# Shaping a minibinder for a Flavobacterium lipocalin-like protein

The target is a lipocalin-like domain-containing protein from Flavobacterium, possibly represented here by a single domain.

Target sequence: MTIKTLSLLVLIFSISCKKTESSPKNFVGTWYDTGFKAENKTIIKILDNNTFLYNRGNSNWTGFSNGTWKIIGDTIELSSSKMEECYNVSTFSDCDVSNEKNKITTTIPGCIPEIDVSYVIITKEKFYIKNDSLIYKSKTSSKCLDKLKISFAKTPKTKK

Starting design: MDLDNVSEEEFAELLRNLNPDEQRAYRLFLKHSGPLYEPPGESEEEAAQEERSNFAQRLARRRQ

The predicted pose of the binder on its target:
């Protein structure tokens, strides 16, 4: 006498989201350019506090940026913060088609930069990971952008 | 000095002889370009030499 059935409650959680966003952990880290022209070095540091740091340069030019990121589907989207100090402005890529007569040249209208360093404006630029590479996803299809291969790896490439 | 191969000793002397504007340029160089010379787990000396050479070349052009 006294057999009681024990009900095992197996809690099976079904993930209801059909499109699972990529984990932020896959993007977090330091990324070194692999597809930019060899004469430039570019580094993107994606931090786990939703910020990023961007550095690019060669022997003749230095550029930097910083800002915030967010996950959109399988991509990370980067946007530069407003720069409150006076710097020259540079574009994210050579394919940026700006109206040259209305081109913004400094971070603060009319200011005179004290140093020859550019703030790189990054406006909602998206990247995805494929084969351990962080790969730029262009906003529009164009022949210029299709020829640009902007990609990064967590291991810096050896240059010769 | 050989701008493509600047030793630690040569660079220390270069830094001692910077005027105030050049000292500020060096601090900004470190802030904005320094991260480019921090390779993960590879030759620290090779990266340090590239950094020294890059700044020395910029300084030489600035002084022209």
């Amino acid at each position: 006498m006294t057999i009681k059935t024990l009900s095992l409650l197996v809690l099976i959680f079904s993930i209801s989201c059909k499109k699972t966003e990529s984990s932020p952990k896959n993007f977090v880290g330091t990324w070194y350019d692999t597809g930019f022209k060899a004469e430039n070095k570019t580094i993107i540091k994606i931090l786990d506090n939703n910020t990023f740091l961007y550095n690019r340069g060669n022997s003749n030019w230095t550029g930097f940026s910083n800002g915030t990121w967010k996950i959109i589907g399988d991509t990370i989207e980067l946007s530069s913060s407003k720069m409150e100090e006076c710097y020259n402005v540079s574009t994210f890529s050579d394919c940026d088609v700006s109206n040259e007569k209305n081109k913004i040249t400094t971070t603060i209208p009319g200011c005179i930069p004290e140093i020859d360093v550019s703030y790189v404006i990054i406006t909602k630029e998206k990247f995805y990971i494929k084969n351990d590479s962080l790969i730029y996803k262009s906003k529009t299809s164009s022949k210029c952008l299709d020829k640009l291969k902007i990609s990064f790896a967590k291991t810096p490439k050896t240059k010769k | 000095m050989d701008l493509d191969n600047v030793s630690e000793e040569e660079f220390a002397e270069l830094l001692r002889n910077l005027n105030p504007d050049e000292q500020r340029a060096y601090r900004l160089f470190l802030k904005h370009s320094g991260p480019l010379y921090e390779p993960p787990g590879e030759s620290e000396e090779e990266a340090a030499q590239e950094e020294r050479s890059n700044f020395a070349q910029r300084l030489a052009r600035r002084r022209q």

The starting design is a helical minibinder of 64 residues that takes up no reliable position on the target. All structures and binding effects here come from modelling, and experiments might disagree with them. Each trial alters the best design so far, called the parent, and is compared with it. Every change is in the binder.

## Helix 2 and its surroundings

What happens when H32F and L36I in helix 2 are combined with E38L in the following loop?

The trio is predicted to destabilize the complex. It replaces a polar ring and an acid with hydrophobic side chains and moves the branch point at position 36. The binder's placement is uncertain both before and after, so no contact explains the result.

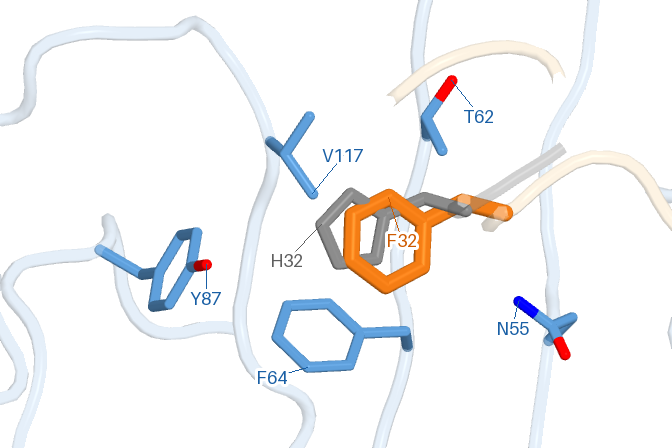
H32F is shown near target N55, F64 and Y87, with the old side chain gray, the new one orange and target residues blue. These views use one predicted model apiece and draw its polar contacts as dashes; a bond that most other predictions lack is treated as absent in the text.

How does the design respond to L28K and H32D in helix 2, with E38W in the loop?

The prediction is a less stable complex. The helix acquires two charges and the loop a large aromatic ring, but the binder still finds no definite site, and the three effects cannot be separated.

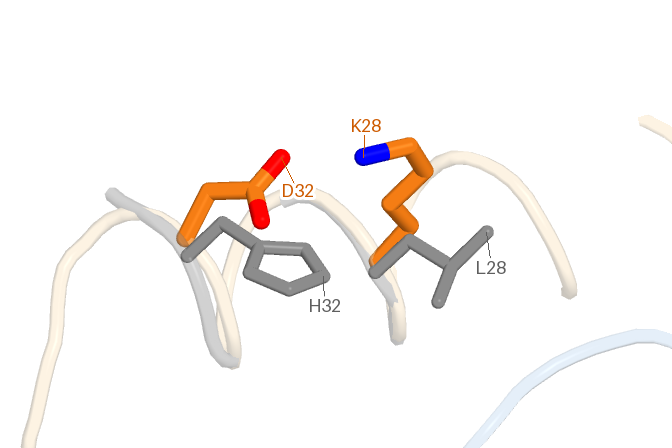
H32D and L28K are shown with the old binder overlaid on the new pose and no target residue close enough to draw.

What does L36D do on its own?

This change is predicted to destabilize the complex. Aspartate is shorter than leucine, charged and less suited to a helix. Any of these could matter, but neither design sits reliably enough to say which.

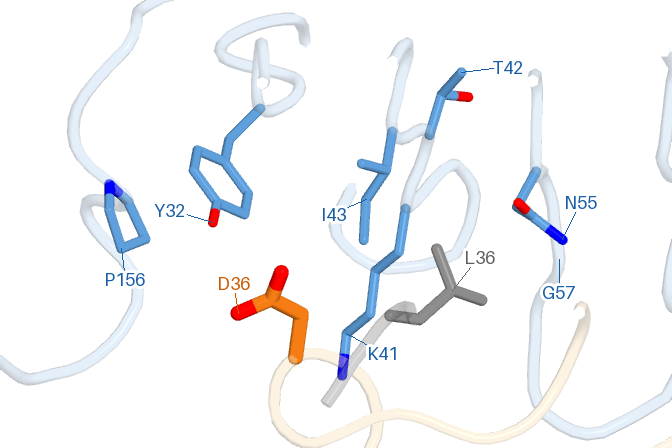
L36D is shown with target residues including K41, I43, N55 and G57.

What comes of the loop changes N19S and E38R, together with N54Q in helix 3?

Together they are expected to destabilize the complex. They shorten one polar side chain, reverse a charge and lengthen an amide, leaving the binding position unresolved and the cause unclear.

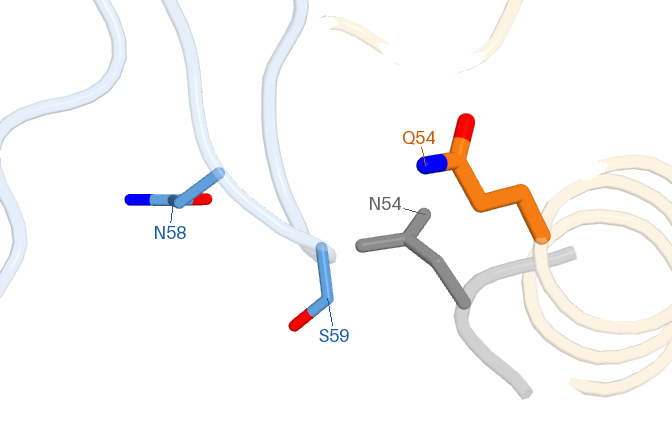
N54Q is shown beside target N58 and S59.

How do R24L and L36Y, both in helix 2, fare?

The modelled complex is destabilized. A positive charge disappears and a leucine becomes an aromatic ring with a hydroxyl, but there are no dependable contacts by which to judge either change.

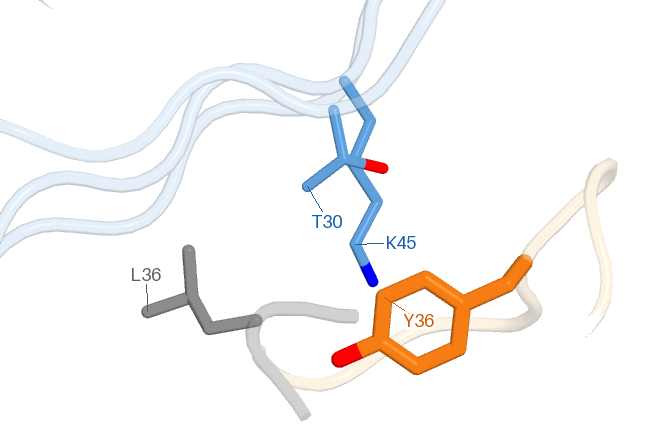
L36Y is shown near target T30 and K45, with the old binder overlaid on the new pose.

What is the effect of K31Y in helix 2, with Q57L and R61A in helix 3?

These are predicted to destabilize the complex, so the starting design remains the parent. The surface loses two positive charges and becomes more hydrophobic without settling anywhere on the target.

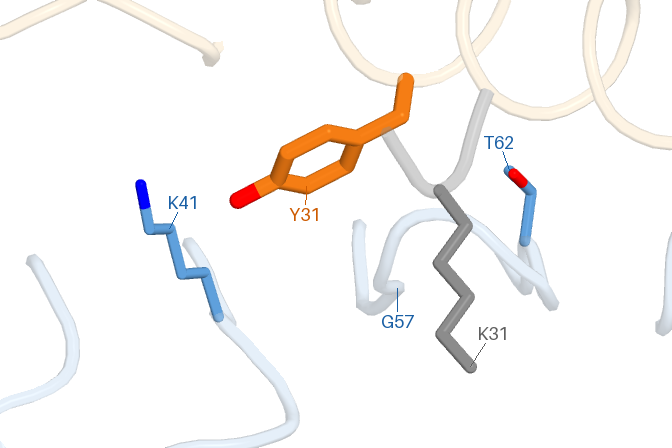
K31Y is shown near target K41, G57 and T62, with the old binder overlaid on the new pose.

## Helix 3 and the target loop at S59

What does N54H do in helix 3?

It is predicted to stabilize the complex, and it is carried forward. The binder now has a defined position, with H54 resting against S59 in a target loop. Histidine offers a flat ring as well as hydrogen-bonding nitrogens, a combination that plausibly suits this polar turn.

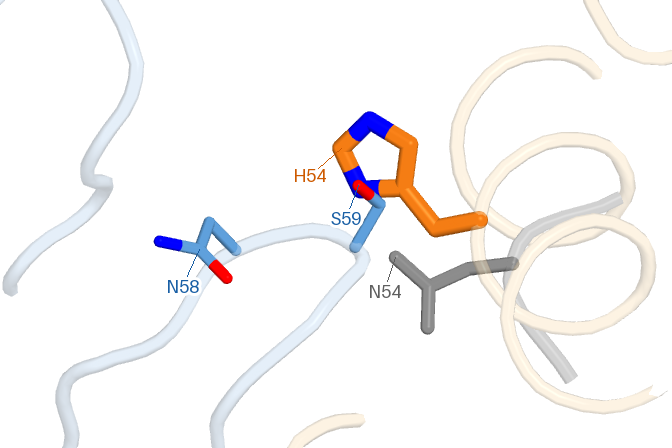
N54H is shown next to target N58 and S59.

What happens with H54F at the same position?

Phenylalanine is predicted to destabilize the complex. Where histidine lay against target S59, the binder again has no clear placement. A ring alone seems insufficient: this one is larger, and its side chain cannot make conventional hydrogen bonds.

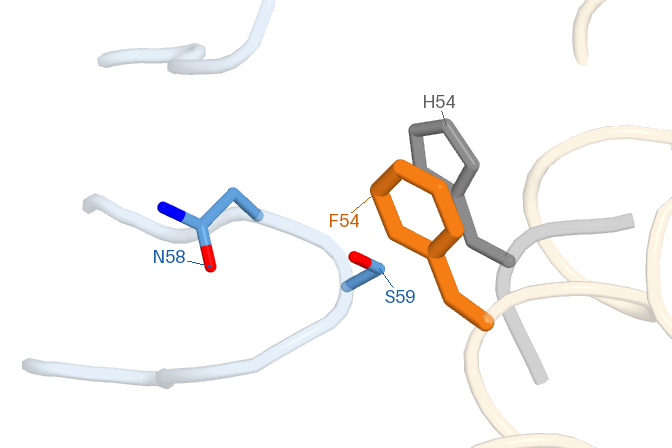
H54F is shown next to target N58 and S59.

## The binder's loops and the target's strands

How does the parent take M1P at its N-terminus, E42V in the loop after helix 2, and Q57R in helix 3?

The computed effect is to destabilize the complex. In the parent, M1 has no lasting contact, E42 grazes target P156, K157 and T158, and Q57 hydrogen-bonds to target S59. The variant loses its defined position. Disturbing that hydrogen bond is one possible cause, though no change is isolated.

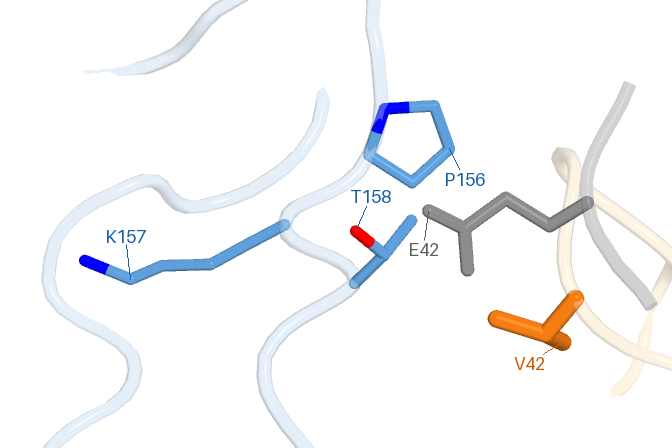
E42V is shown near target P156, K157 and T158.

What follows when E42V is paired with Y37F in helix 2?

This pair is predicted to stabilize the complex greatly and becomes part of the parent. Both positions actually touch the target less. Y37 lay against target K41, which F37 only brushes, and V42 gives up the faint contact with target P156 through T158.

The gains appear elsewhere. Binder H32 hydrogen-bonds to target Y87, binder P39 meets target Y32, and binder L28 moves from target I115 to E114. Removing a hydroxyl and a charge may let the binder seat differently, but neither change can take the credit alone.

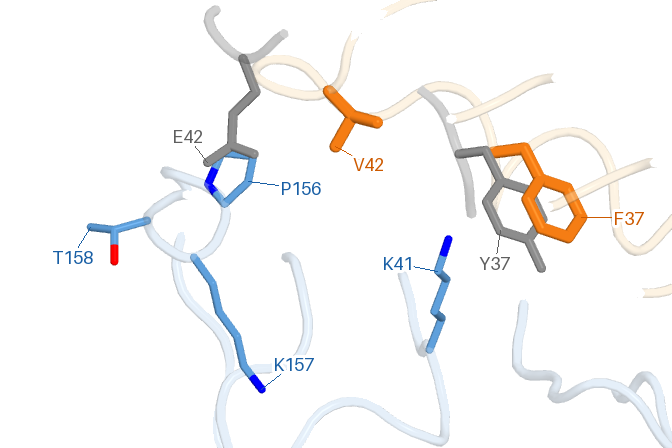
Y37F and E42V are shown with target K41, P156, K157 and T158.

What do L30K and L36F in helix 2 do alongside P39Q in the loop?

A large predicted stabilization of the complex follows, and all three are kept. Position 30 makes no persistent contact as either residue. L36 touched target K41, I43, N55, R56 and G57; F36 keeps K41, R56 and G57 and reaches T62. Position 39 trades target Y32 for I43.

The binder also shifts, bringing its A25, L28 and F29 onto target I115. It gives up the contacts of its H32 with target V117 and its H54 with target N58, plus the salt bridge from its E50 to target K41. The new hydrophobic cluster may outweigh these losses.

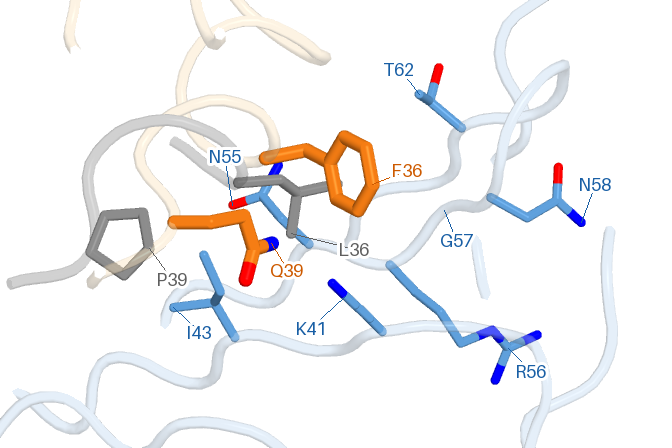
L36F and P39Q are shown with target residues including K41, I43, G57 and T62.

## Contacts along the target's strands and loops

What is the result of P40V in the loop with H54T in helix 3?

The complex is predicted to be strongly destabilized. In the parent, P40 lies against target Y32 and P156, while H54 contacts target S59 and N60 and hydrogen-bonds to the backbone of N58 and S59. With both replaced, the binder's position becomes uncertain. Losing proline's rigidity, histidine's ring or both could be responsible.

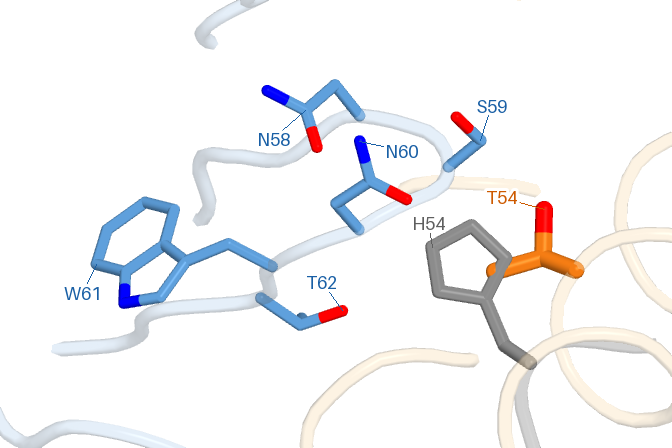
H54T is shown beside target N58 through T62.

How do S33A in helix 2 and Q39E in the loop affect the design?

They are predicted to destabilize the complex severely, and no reliable placement survives. Alanine lacks the hydroxyl with which S33 can hydrogen-bond to target T62. Glutamate puts a charge where Q39 rested on target I43, potentially costly beside a hydrophobic side chain. Their shares of the loss are unknown.

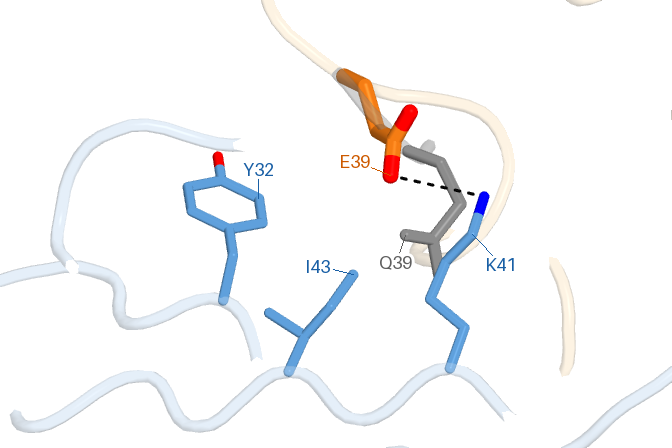
Q39E is shown with target Y32, K41 and I43.

What does H54N, restoring the original residue, do in this parent?

It is predicted to destabilize the complex by a wide margin. Asparagine keeps the hydrogen bonds to the backbone of target N58 and S59 but loses the packing against S59 and N60. Binder L28, F29 and F36 also lose contact with target E114, I115 and T62, respectively, although binder R61 gains a hydrogen bond to the target N60 backbone. Read alongside H54F, this suggests that the site needs both a ring and polar atoms.

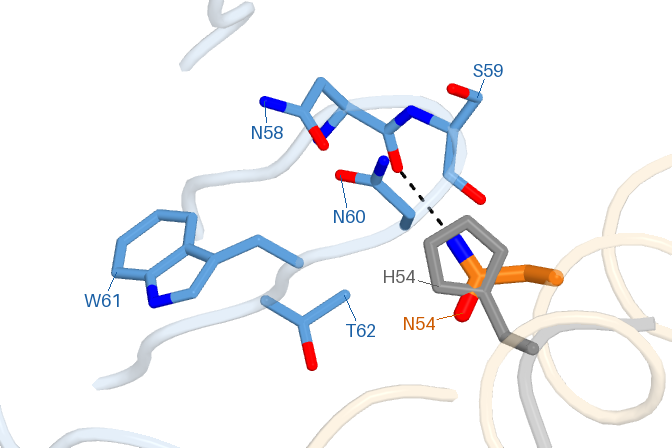
H54N is shown beside target N58 through T62.

## The target's E114 loop and the strands opposite helix 2

What happens with A25F in helix 2 and F55L in helix 3?

The prediction is a steep destabilization of the complex. Both original residues touch target I115, and the variant has no well-defined position. Phenylalanine may crowd a space that fitted alanine, while leucine may cover less than the ring it replaces. The trial cannot distinguish these explanations.

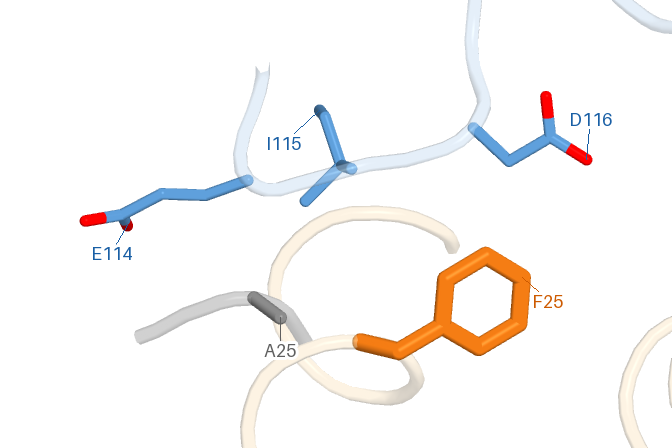
A25F is shown with target E114, I115 and D116.

How do L28I and P35A in helix 2 fare with Q57K in helix 3?

The set is expected to destabilize the complex. I28 retains target E114 and I115 and adds Y87. However, A35 only skims target I43, K45 and N55, whereas P35 sat against N55. K57 drops a light contact with target S59 and N60, and binder R58 no longer packs against target D116. These small losses may together outweigh the added contact.

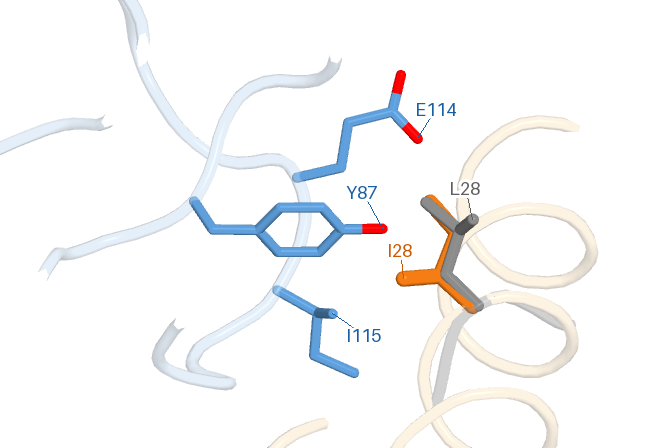
L28I is shown with target Y87, E114 and I115.

What comes of F36L in helix 2 together with F55T in helix 3?

They are predicted to destabilize the complex sharply. L36 gains target I43 and N55 but loses T62, and the small, polar T55 fails to hold the contact F55 had with target I115. Binder A25, L28 and S33 lose target I115, E114 and T62, respectively. New contacts from binder F29 and H32 to target V117, and from binder Q39 to target Y32, apparently do not compensate.

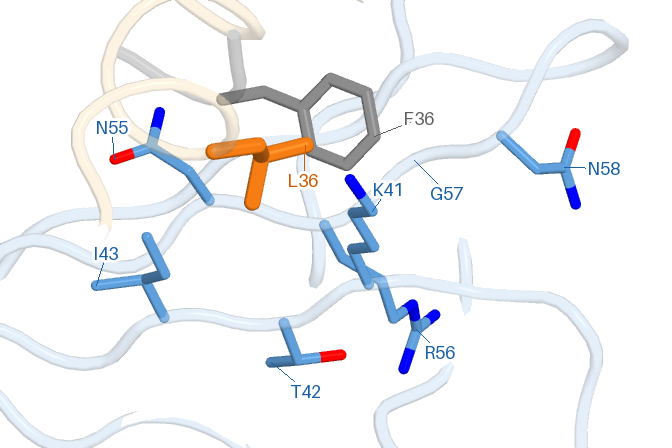
F36L is shown with target residues including K41, I43, N55 and G57.

What do R24K in helix 2 and Q39N in the loop do?

Although chemically conservative, they are predicted to destabilize the complex. R24 lay against target E114 and formed a salt bridge with it, whereas K24 hardly reaches it. N39 merely brushes target K41 and I43, where Q39 rested on I43.

Binder L28 and F29 also leave target I115, while binder F37 gains target T62 and binder R62 forms a salt bridge with E114. Both replacements are shorter, so reach may matter at one position or both.

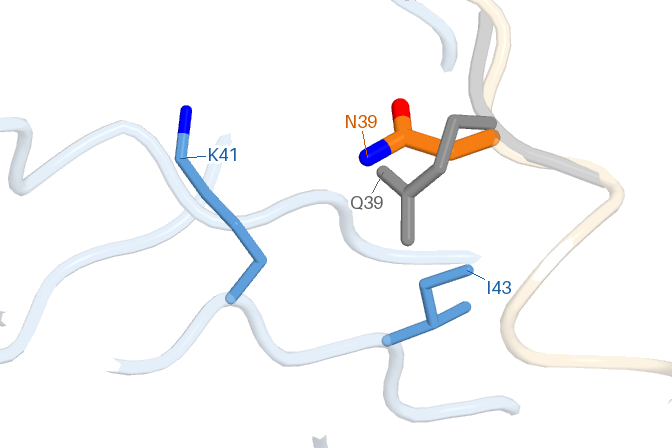
Q39N is shown with target K41 and I43.

What does F36L do by itself?

Alone, it is predicted to destabilize the complex, though less than it does with F55T, which suggests that F55 makes its own contribution. Leucine again exchanges target T62 for I43 and N55. Binder H32, Q39 and E50 gain target V117, Y32 and a salt bridge to K41, respectively, but binder A25, L28 and F29 all come off target I115.

The phenylalanine ring, lying across the target strand where G57 has no side chain, probably helps seat helix 2 so that its earlier turns meet I115.

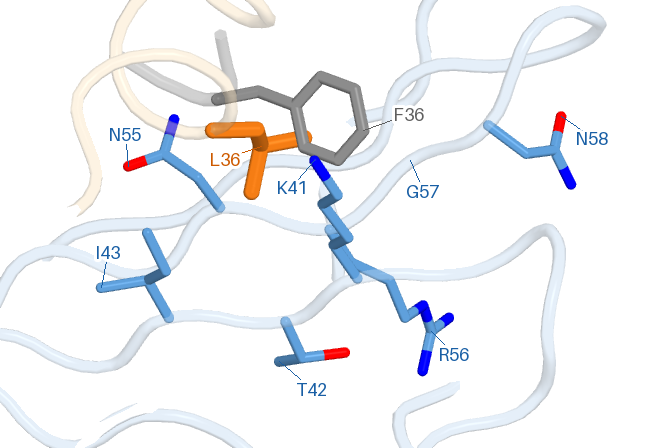
F36L is shown with target residues including K41, I43, R56 and G57.

## What this target wants from a binder

The best design carries L30K, L36F, Y37F, P39Q, E42V and N54H. Its modelled interface is well defined, and its complex is predicted to be far more stable than that of the starting design.

Final design: MDLDNVSEEEFAELLRNLNPDEQRAYRLFKKHSGPFFEQPGVSEEEAAQEERSHFAQRLARRRQ

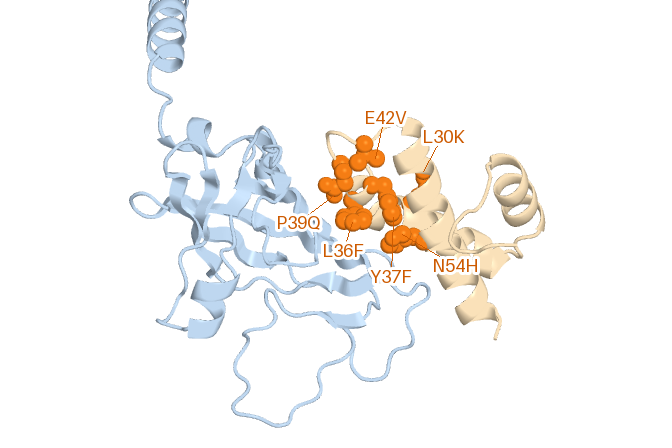
The final complex is shown with the target pale blue, the binder pale orange and side chains that differ from the start as orange spheres.

The predictions favor histidine at binder position 54, combining packing and hydrogen bonding at the target's N58 to N60 turn, and phenylalanine at 36, spanning target K41, R56, G57 and T62. These preferences have the clearest support because single changes test them.

They also favor a hydrophobic cluster around target I115, made from the binder's small A25 and larger L28, F29 and F55. Beside it, binder arginines meet the target's acidic residues: R24 and R61 form salt bridges with E114 and D116, while R58 and R62 hydrogen-bond to that loop's backbone.

Other contacts are supported only by grouped changes. Binder H32 and S33 supply hydrogen bonds to target Y87 and T62, respectively. Binder P35 rests on target N55, the neutral Q39 reaches target I43, and P40 fits against target Y32 and P156.

The predictions argue against asparagine or phenylalanine at binder position 54 and leucine at 36. More tentatively, they discourage bulk at 25, smaller side chains at 24 and 55, and a shorter or acidic residue at 39. Extra contacts elsewhere are not expected to make up for lifting helix 2 off target I115.